# A nanobody against a Piscinibacter copper-binding protein

The nanobody covered a surface of the Piscinibacter copper-binding protein made of a short helix, neighbouring loops and part of the N-terminal region. All structures and outcomes here came from computational prediction and evaluation of the interface, not from measurement.

Target sequence: MKRRLLLQSLGTAVAATAMSAGMAEPLPSDPLRGEIVKIDPERGTVELQHEPIPYLRLPGKRTVFRYHHPTVVLRVKAGDRVIFRADRFDGALVVTGPMIPLPR

Starting nanobody: QVQLQESGGGLVQAGGSLRLSCTYSGQGVIVYGVGWFRQAPGKERETVATINLFVGSTQYADAVKGRFTISRDNAKDTVYLEMNSLKPEDTAVYYCASESFDLRTGLSYNWGQGTQVTVSS

Folding the sequences together gives this model.
Amino acid sequence: MKRRLLLQSLGTAVAATAMSAGMAEPLPSDPLRGEIVKIDPERGTVELQHEPIPYLRLPGKRTVFRYHHPTVVLRVKAGDRVIFRADRFDGALVVTGPMIPLPR
Amino acid sequence: QVQLQESGGGLVQAGGSLRLSCTYSGQGVIVYGVGWFRQAPGKERETVATINLFVGSTQYADAVKGRFTISRDNAKDTVYLEMNSLKPEDTAVYYCASESFDLRTGLSYNWGQGTQVTVSS
């Protein structure tokens, strides 16, 4: 019907599709959360204050991530709390999808 | 608003190969993820393979690793599933699905109608 869950990630292990709403959504995952400290479009980087991310060996701290597509930062700005996805690619930390601002 | 069209399904003998295609389109959306899923009769739908269109990273179900390959052609807005060394247990309806970002409404998820793959012994 029309009830949509907005949580999605493509880089997550296949077994993580266990949410019941995942039957209606093809690519479920747990999103990461953070606050944008700074966006540098010339370098293609975003600095995030984020919760711990064990699979990237990151404690909860400020980390600079790269992004390879301008859509990643299209609807966000410094100071926004966001949902994002990240992975290590070619030795670098990368935000791998659009960042979604959280409601206040 | 994203439309997905699968093609390339059919009947194939065990040990054979098949390539599925998924063409996606939509106004005002950016598709950043595509996956292949399958559902055999009487079973839950399961993930087969996924690709992130921003960075090109891929993930595979254990049952298909080494036999199936997901790939993309961004110029044609198409994602492929190359299926090799097919087994009867690969028989299912195969669906592609997208994760996309609608510029007005945010995240959306869309399914194709599916294509039948039948692997005979």

Numbering is sequential along each chain, and residues belong to the binder unless called the target's. Each mutant was made from, and compared with, the best design up to then, called the working design.

## CDR3 and its neighbours

Ser98→Asp, Leu103→Tyr and Asn110→Asp together gave a predicted loss. Leu103 had hydrogen-bonded to target Arg75 through its backbone, while the other two made little or no contact. The mutant could not be placed reliably, leaving open whether the added charges or the larger ring mattered.

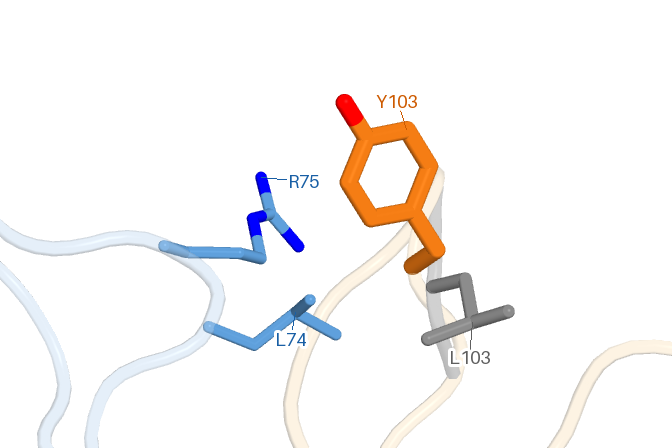
Leu103→Tyr overlaid on the earlier pose, with the old side chain gray, the new one orange and target Leu74 and Arg75 blue. Each close-up shows one of several predicted models, with close polar atoms joined by dashes; the text follows the consensus of the predictions, so the two can differ.

With Ile51→Leu, Leu103→Met and Tyr109→Phe, computed binding stayed about level, and none was kept. In a shifted pose, Met103 lay against target Leu74 instead of bonding to target Arg75, and the ring at 109 moved from target Glu25 and Pro26 to target Leu6 and Leu10. Position 51 still made no steady contact.

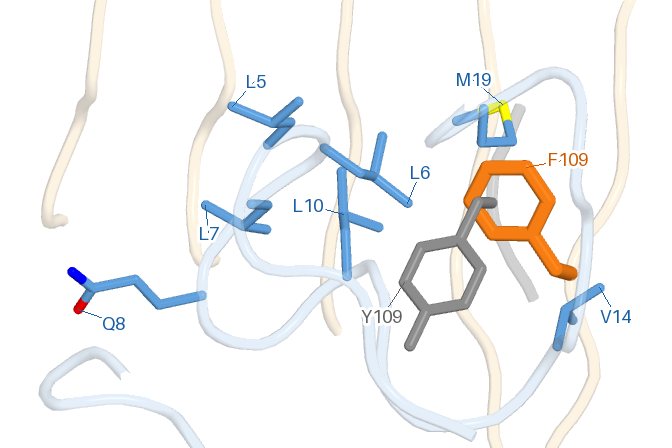
Tyr109→Phe near target Leu6, Leu10 and their neighbours.

Predicted binding was weaker after Ile30→Gly, Glu99→His and Leu107→Ile. Ile30 had touched target Thr71, Leu107 had touched target Ile100, and Glu99 had formed a salt bridge with target Arg85. Histidine cannot supply that negative charge, one possible reason no dependable pose emerged.

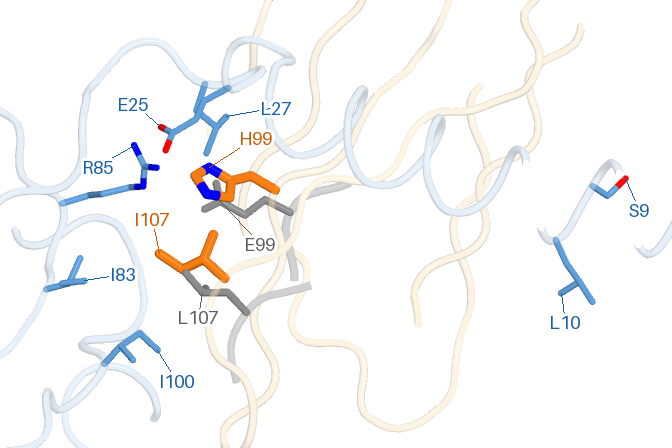
Glu99→His and Leu107→Ile, with target residues including Arg85 and Ile100.

## CDR2 and the Glu99 salt bridge

Asn52→Ser alone was expected to hurt. Asn52 had hydrogen-bonded to the backbone of target Thr96. Serine is also polar but shorter, so it may not have reached, although the mutant's position was too uncertain to tell.

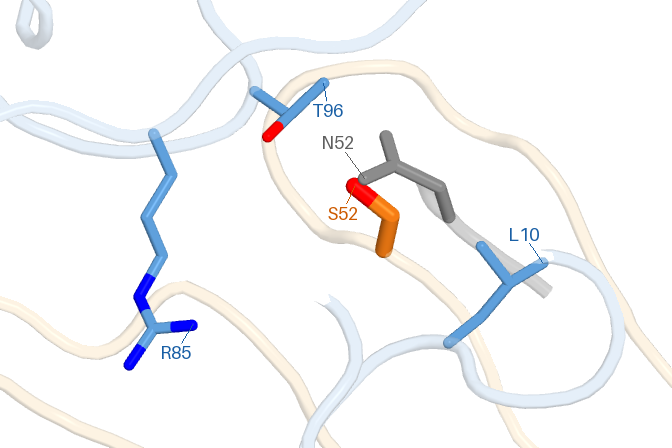
Asn52→Ser with target Leu10, Arg85 and Thr96.

Computed binding went down with Ile30→Tyr, Asn52→Asp and Glu99→Asn. The original residues had met target Thr71, Thr96 and Arg85, respectively, and the new contacts were unresolved. Aspartate lacks the amide's hydrogen-bond donor and asparagine lacks glutamate's charge, so both polar links may have suffered.

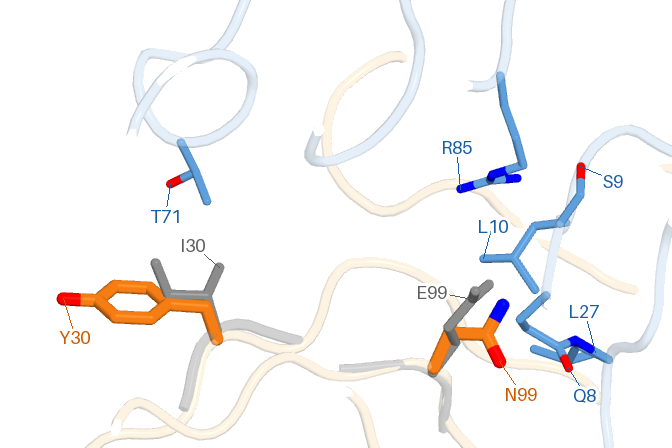
Glu99→Asn and Ile30→Tyr on the earlier pose, with target Thr71 and Arg85.

Combining Val34→Tyr, Val55→Leu and Glu99→Ser brought a predicted loss. Val34 had grazed target Leu27, and Val55 had rested on target Thr96. With no trustworthy pose, crowding by the larger side chains could not be separated from removal of the salt bridge.

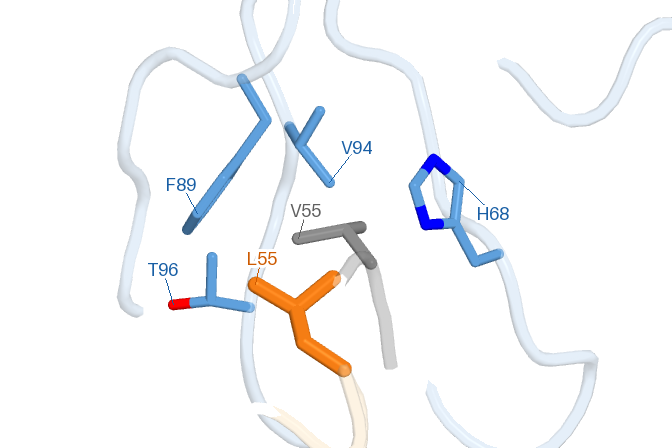
Val55→Leu among target His68, Phe89, Val94 and Thr96.

The mutant with Gly33→Pro, Phe54→Trp and Glu99→Arg had weaker predicted binding. Phe54 had nestled among target His69, Thr71, Val72, Gly97 and Pro98, whereas Gly33 only brushed target Leu27. No clear pose resulted. An oversized ring, a stiffened backbone or a positive charge facing target Arg85 could each have contributed.

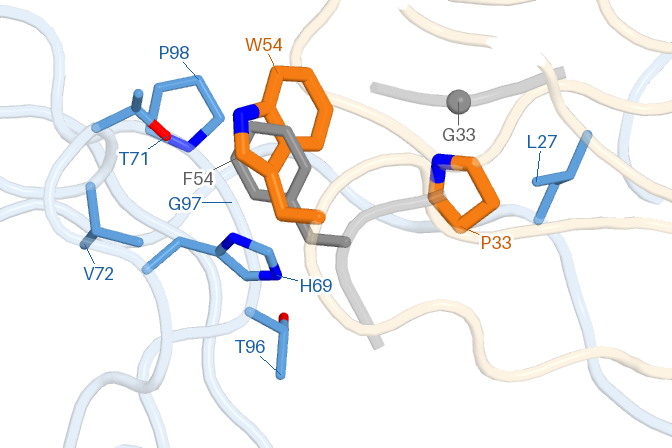
Phe54→Trp and Gly33→Pro, with target Leu27, His69, Val72 and Pro98.

## CDR1 and the surface around target Thr71 and Pro98

Ile30→Thr gave a predicted gain, and this mutant became the working design. Both side chains sat against target Thr71, though the pose shifted. The smaller threonine keeps isoleucine's branching and adds a hydroxyl, which plausibly suited this partly polar neighbour.

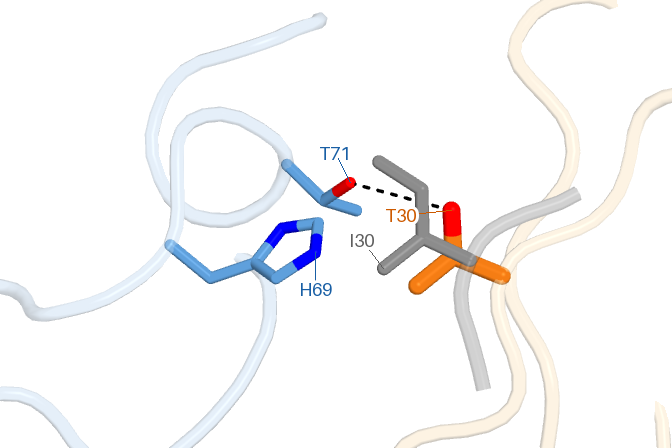
Ile30→Thr beside target His69 and Thr71.

Tyr32→Trp sent computed binding sharply down. Tyr32 had lain on target Gly97 and Pro98, and the mutant could not be positioned with confidence. Glycine and proline offer a good shelf for an aromatic ring, but tryptophan may have been too broad for this one.

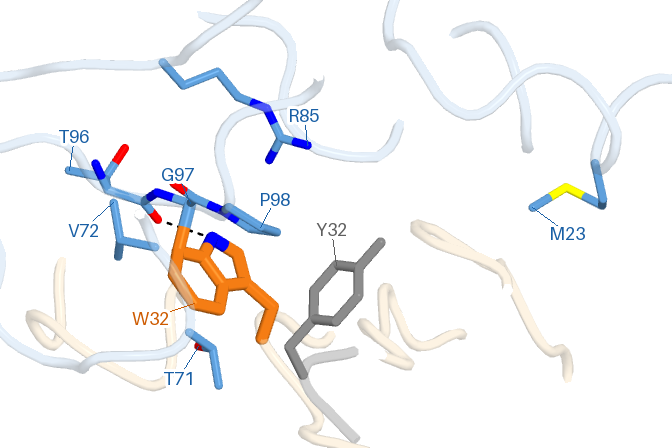
Tyr32→Trp with target residues including Gly97 and Pro98.

Thr30→Ile, Thr105→Ala and Ser108→Tyr produced a large predicted loss. Thr105 had only skimmed target Arg75, and Ser108 had no lasting contact. Restoring isoleucine beside target Thr71 presumably gave up the earlier gain, but without a reliable pose the size of the loss went unexplained.

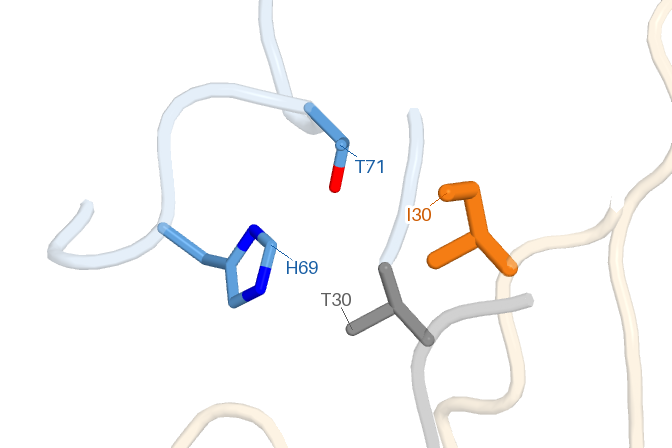
Thr30→Ile next to target His69 and Thr71.

Gly33→Lys left predicted binding essentially unchanged and was not adopted. The pose moved, yet neither residue held a steady contact with the target, which may be why a long, charged side chain was tolerated.

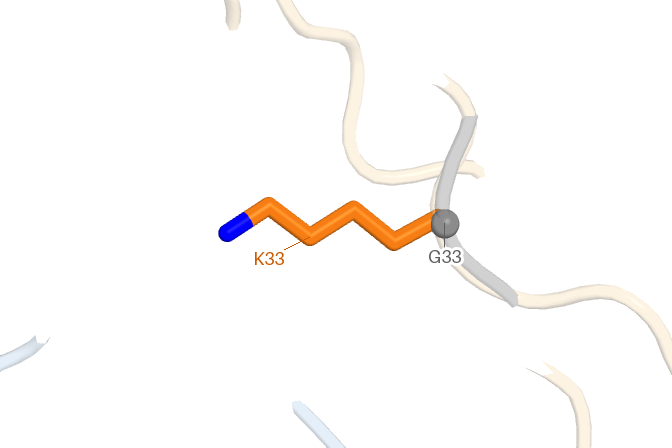
Gly33→Lys with the old binder laid onto the new pose and no target residue close enough to draw.

Predicted binding was much weaker with Tyr32→Leu, Asn52→Arg and Phe101→Tyr. These removed the ring on target Gly97 and Pro98, replaced the amide bonded to target Thr96, and added a hydroxyl to a ring touching target Thr71, Arg75, Pro98 and Ile100. The new arrangement was uncertain, and any of them could have been responsible.

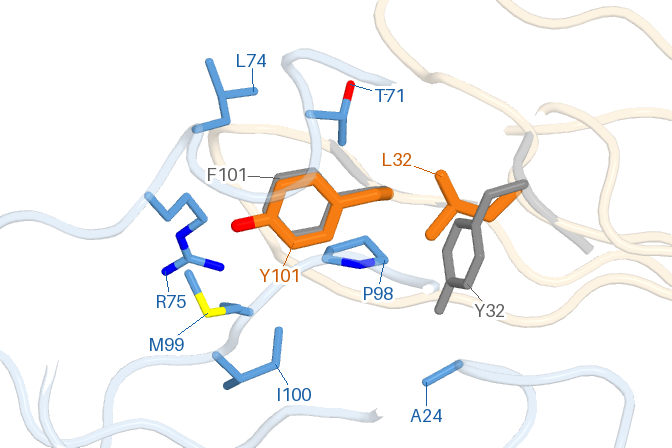
Phe101→Tyr and Tyr32→Leu on the earlier pose, near target Thr71, Arg75, Pro98 and Ile100.

Gly33→Glu, Asn52→Ala and Phe54→His were together expected to hurt badly. Gly33 had made no steady contact, but alanine's side chain cannot bond to target Thr96, and histidine is a more polar partner for target Val72 and Pro98. Those CDR2 substitutions were plausible causes, though no firm pose confirmed this.

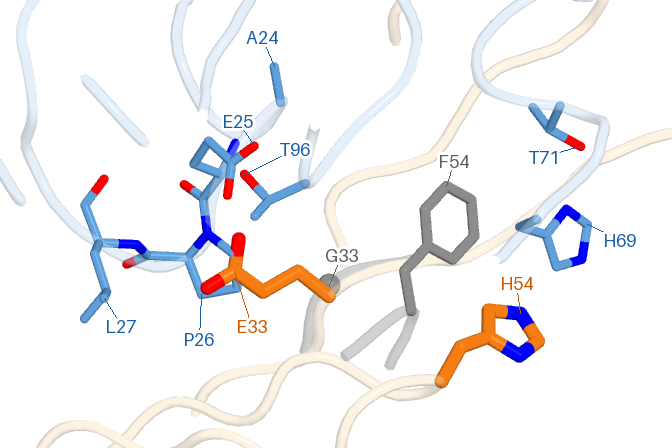
Phe54→His and Gly33→Glu on the earlier pose, with target Leu27, His69, Thr71 and Thr96.

Computed binding fell steeply with Thr30→Ile, Tyr32→Trp and Ser108→Tyr. The first two altered residues touching target Thr71, Gly97 and Pro98, and the binder's placement became doubtful. Trp32 alone had already caused a large predicted loss, so it may have sufficed here.

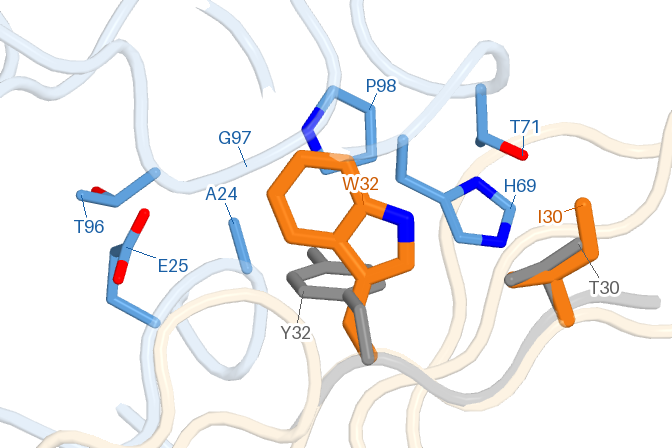
Tyr32→Trp and Thr30→Ile on the earlier pose, beside target Thr71, Gly97 and Pro98.

## Around target Leu74, Arg75 and Pro98

Gly33→Lys, Phe101→Leu and Leu103→Met made predicted binding stronger, and all were carried forward. In a shifted pose, Leu101 still met target Thr71, Arg75 and Pro98 but not target Ile100. Met103 kept the contact with target Leu74 and the backbone bond to target Arg75, but no longer lay against that arginine. Lys33 made no steady contact and had been neutral alone, so the gain may have reflected a better CDR3 fit.

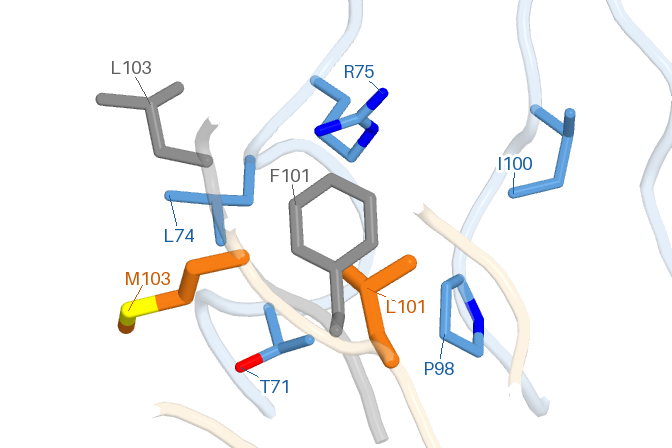
Phe101→Leu and Leu103→Met among target Thr71, Leu74, Arg75, Pro98 and Ile100.

With Met103→Glu, Arg104→Asn and Ser108→Leu, computed binding went up, giving a new working design. As the pose shifted, Glu103 lost touch with target Leu74 but kept its backbone bond to target Arg75. Asn104 added a backbone bond to the same residue, which Arg104 had only grazed, while Leu108 found no steady partner. A more negative loop may have suited the target's arginine, although no salt bridge appeared and no substitution was tested alone.

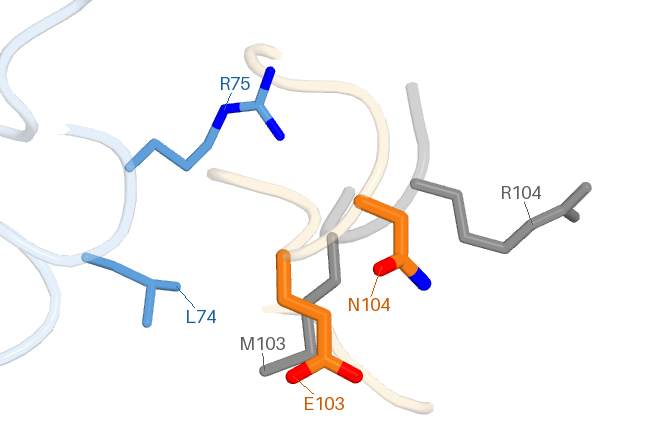
Met103→Glu and Arg104→Asn by target Leu74 and Arg75.

Tyr32→Leu on its own led to a large predicted loss. The ring had covered target Gly97 and Pro98, and without it no convincing pose was found. Since tryptophan had also fared poorly, this site seemed to need tyrosine's shape, or perhaps its hydroxyl, beyond simple hydrophobicity.

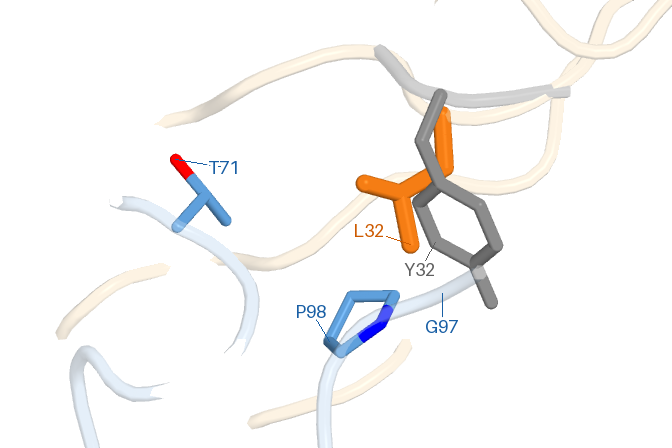
Tyr32→Leu on the earlier pose, with target Thr71, Gly97 and Pro98.

Leu101→Asp, Thr105→Arg and Tyr109→His left predicted binding far weaker. Leu101 had sat among target Thr71, Leu74, Arg75 and Pro98, while Thr105 and Tyr109 made only glancing contacts with target Arg75 and Glu25, respectively. The pose was unresolved, but burying aspartate or bringing two arginines together could have been costly.

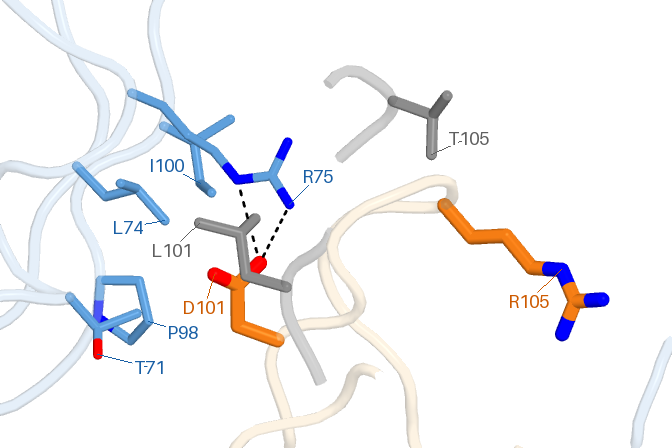
Leu101→Asp and Thr105→Arg on the earlier pose, near target Leu74, Arg75 and Pro98.

## The whole interface

The best design carried Ile30→Thr, Gly33→Lys, Phe101→Leu, Leu103→Glu, Arg104→Asn and Ser108→Leu. Its predicted binding was far stronger than the starting nanobody's, and its interface was modelled with moderate confidence.

Final nanobody: QVQLQESGGGLVQAGGSLRLSCTYSGQGVTVYKVGWFRQAPGKERETVATINLFVGSTQYADAVKGRFTISRDNAKDTVYLEMNSLKPEDTAVYYCASESLDENTGLLYNWGQGTQVTVSS

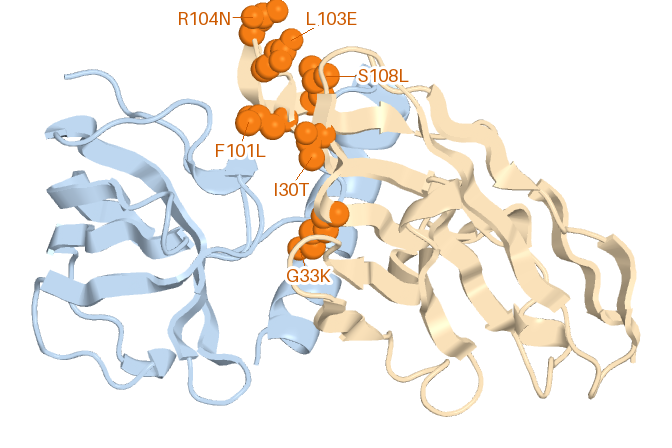
The final complex, with the target pale blue, the binder pale orange and side chains that differ from the start as orange spheres.

The predictions favored a binder centred on the target's Thr71 helix and Thr96–Pro98 loop. Single substitutions gave the clearest evidence, supporting tyrosine at 32 over target Gly97 and Pro98, asparagine at 52 for the backbone of target Thr96, and a small polar threonine at 30, which hydrogen-bonded to target Thr71 in the final model.

Combined substitutions and the final contacts more tentatively supported hydrophobic Phe54 and Leu101 against target Thr71 and Pro98, and Glu103 and Asn104 with backbone bonds to target Arg75. Val55 and Leu107 added nonpolar contact with target Phe89 and Ile100, respectively.

The predictions argued against tryptophan or leucine at 32 and serine at 52. Replacing Phe54 or Glu99, or putting aspartate at 101, also looked risky, but these were tried only alongside other substitutions, and Glu99's salt bridge was not among the final contacts.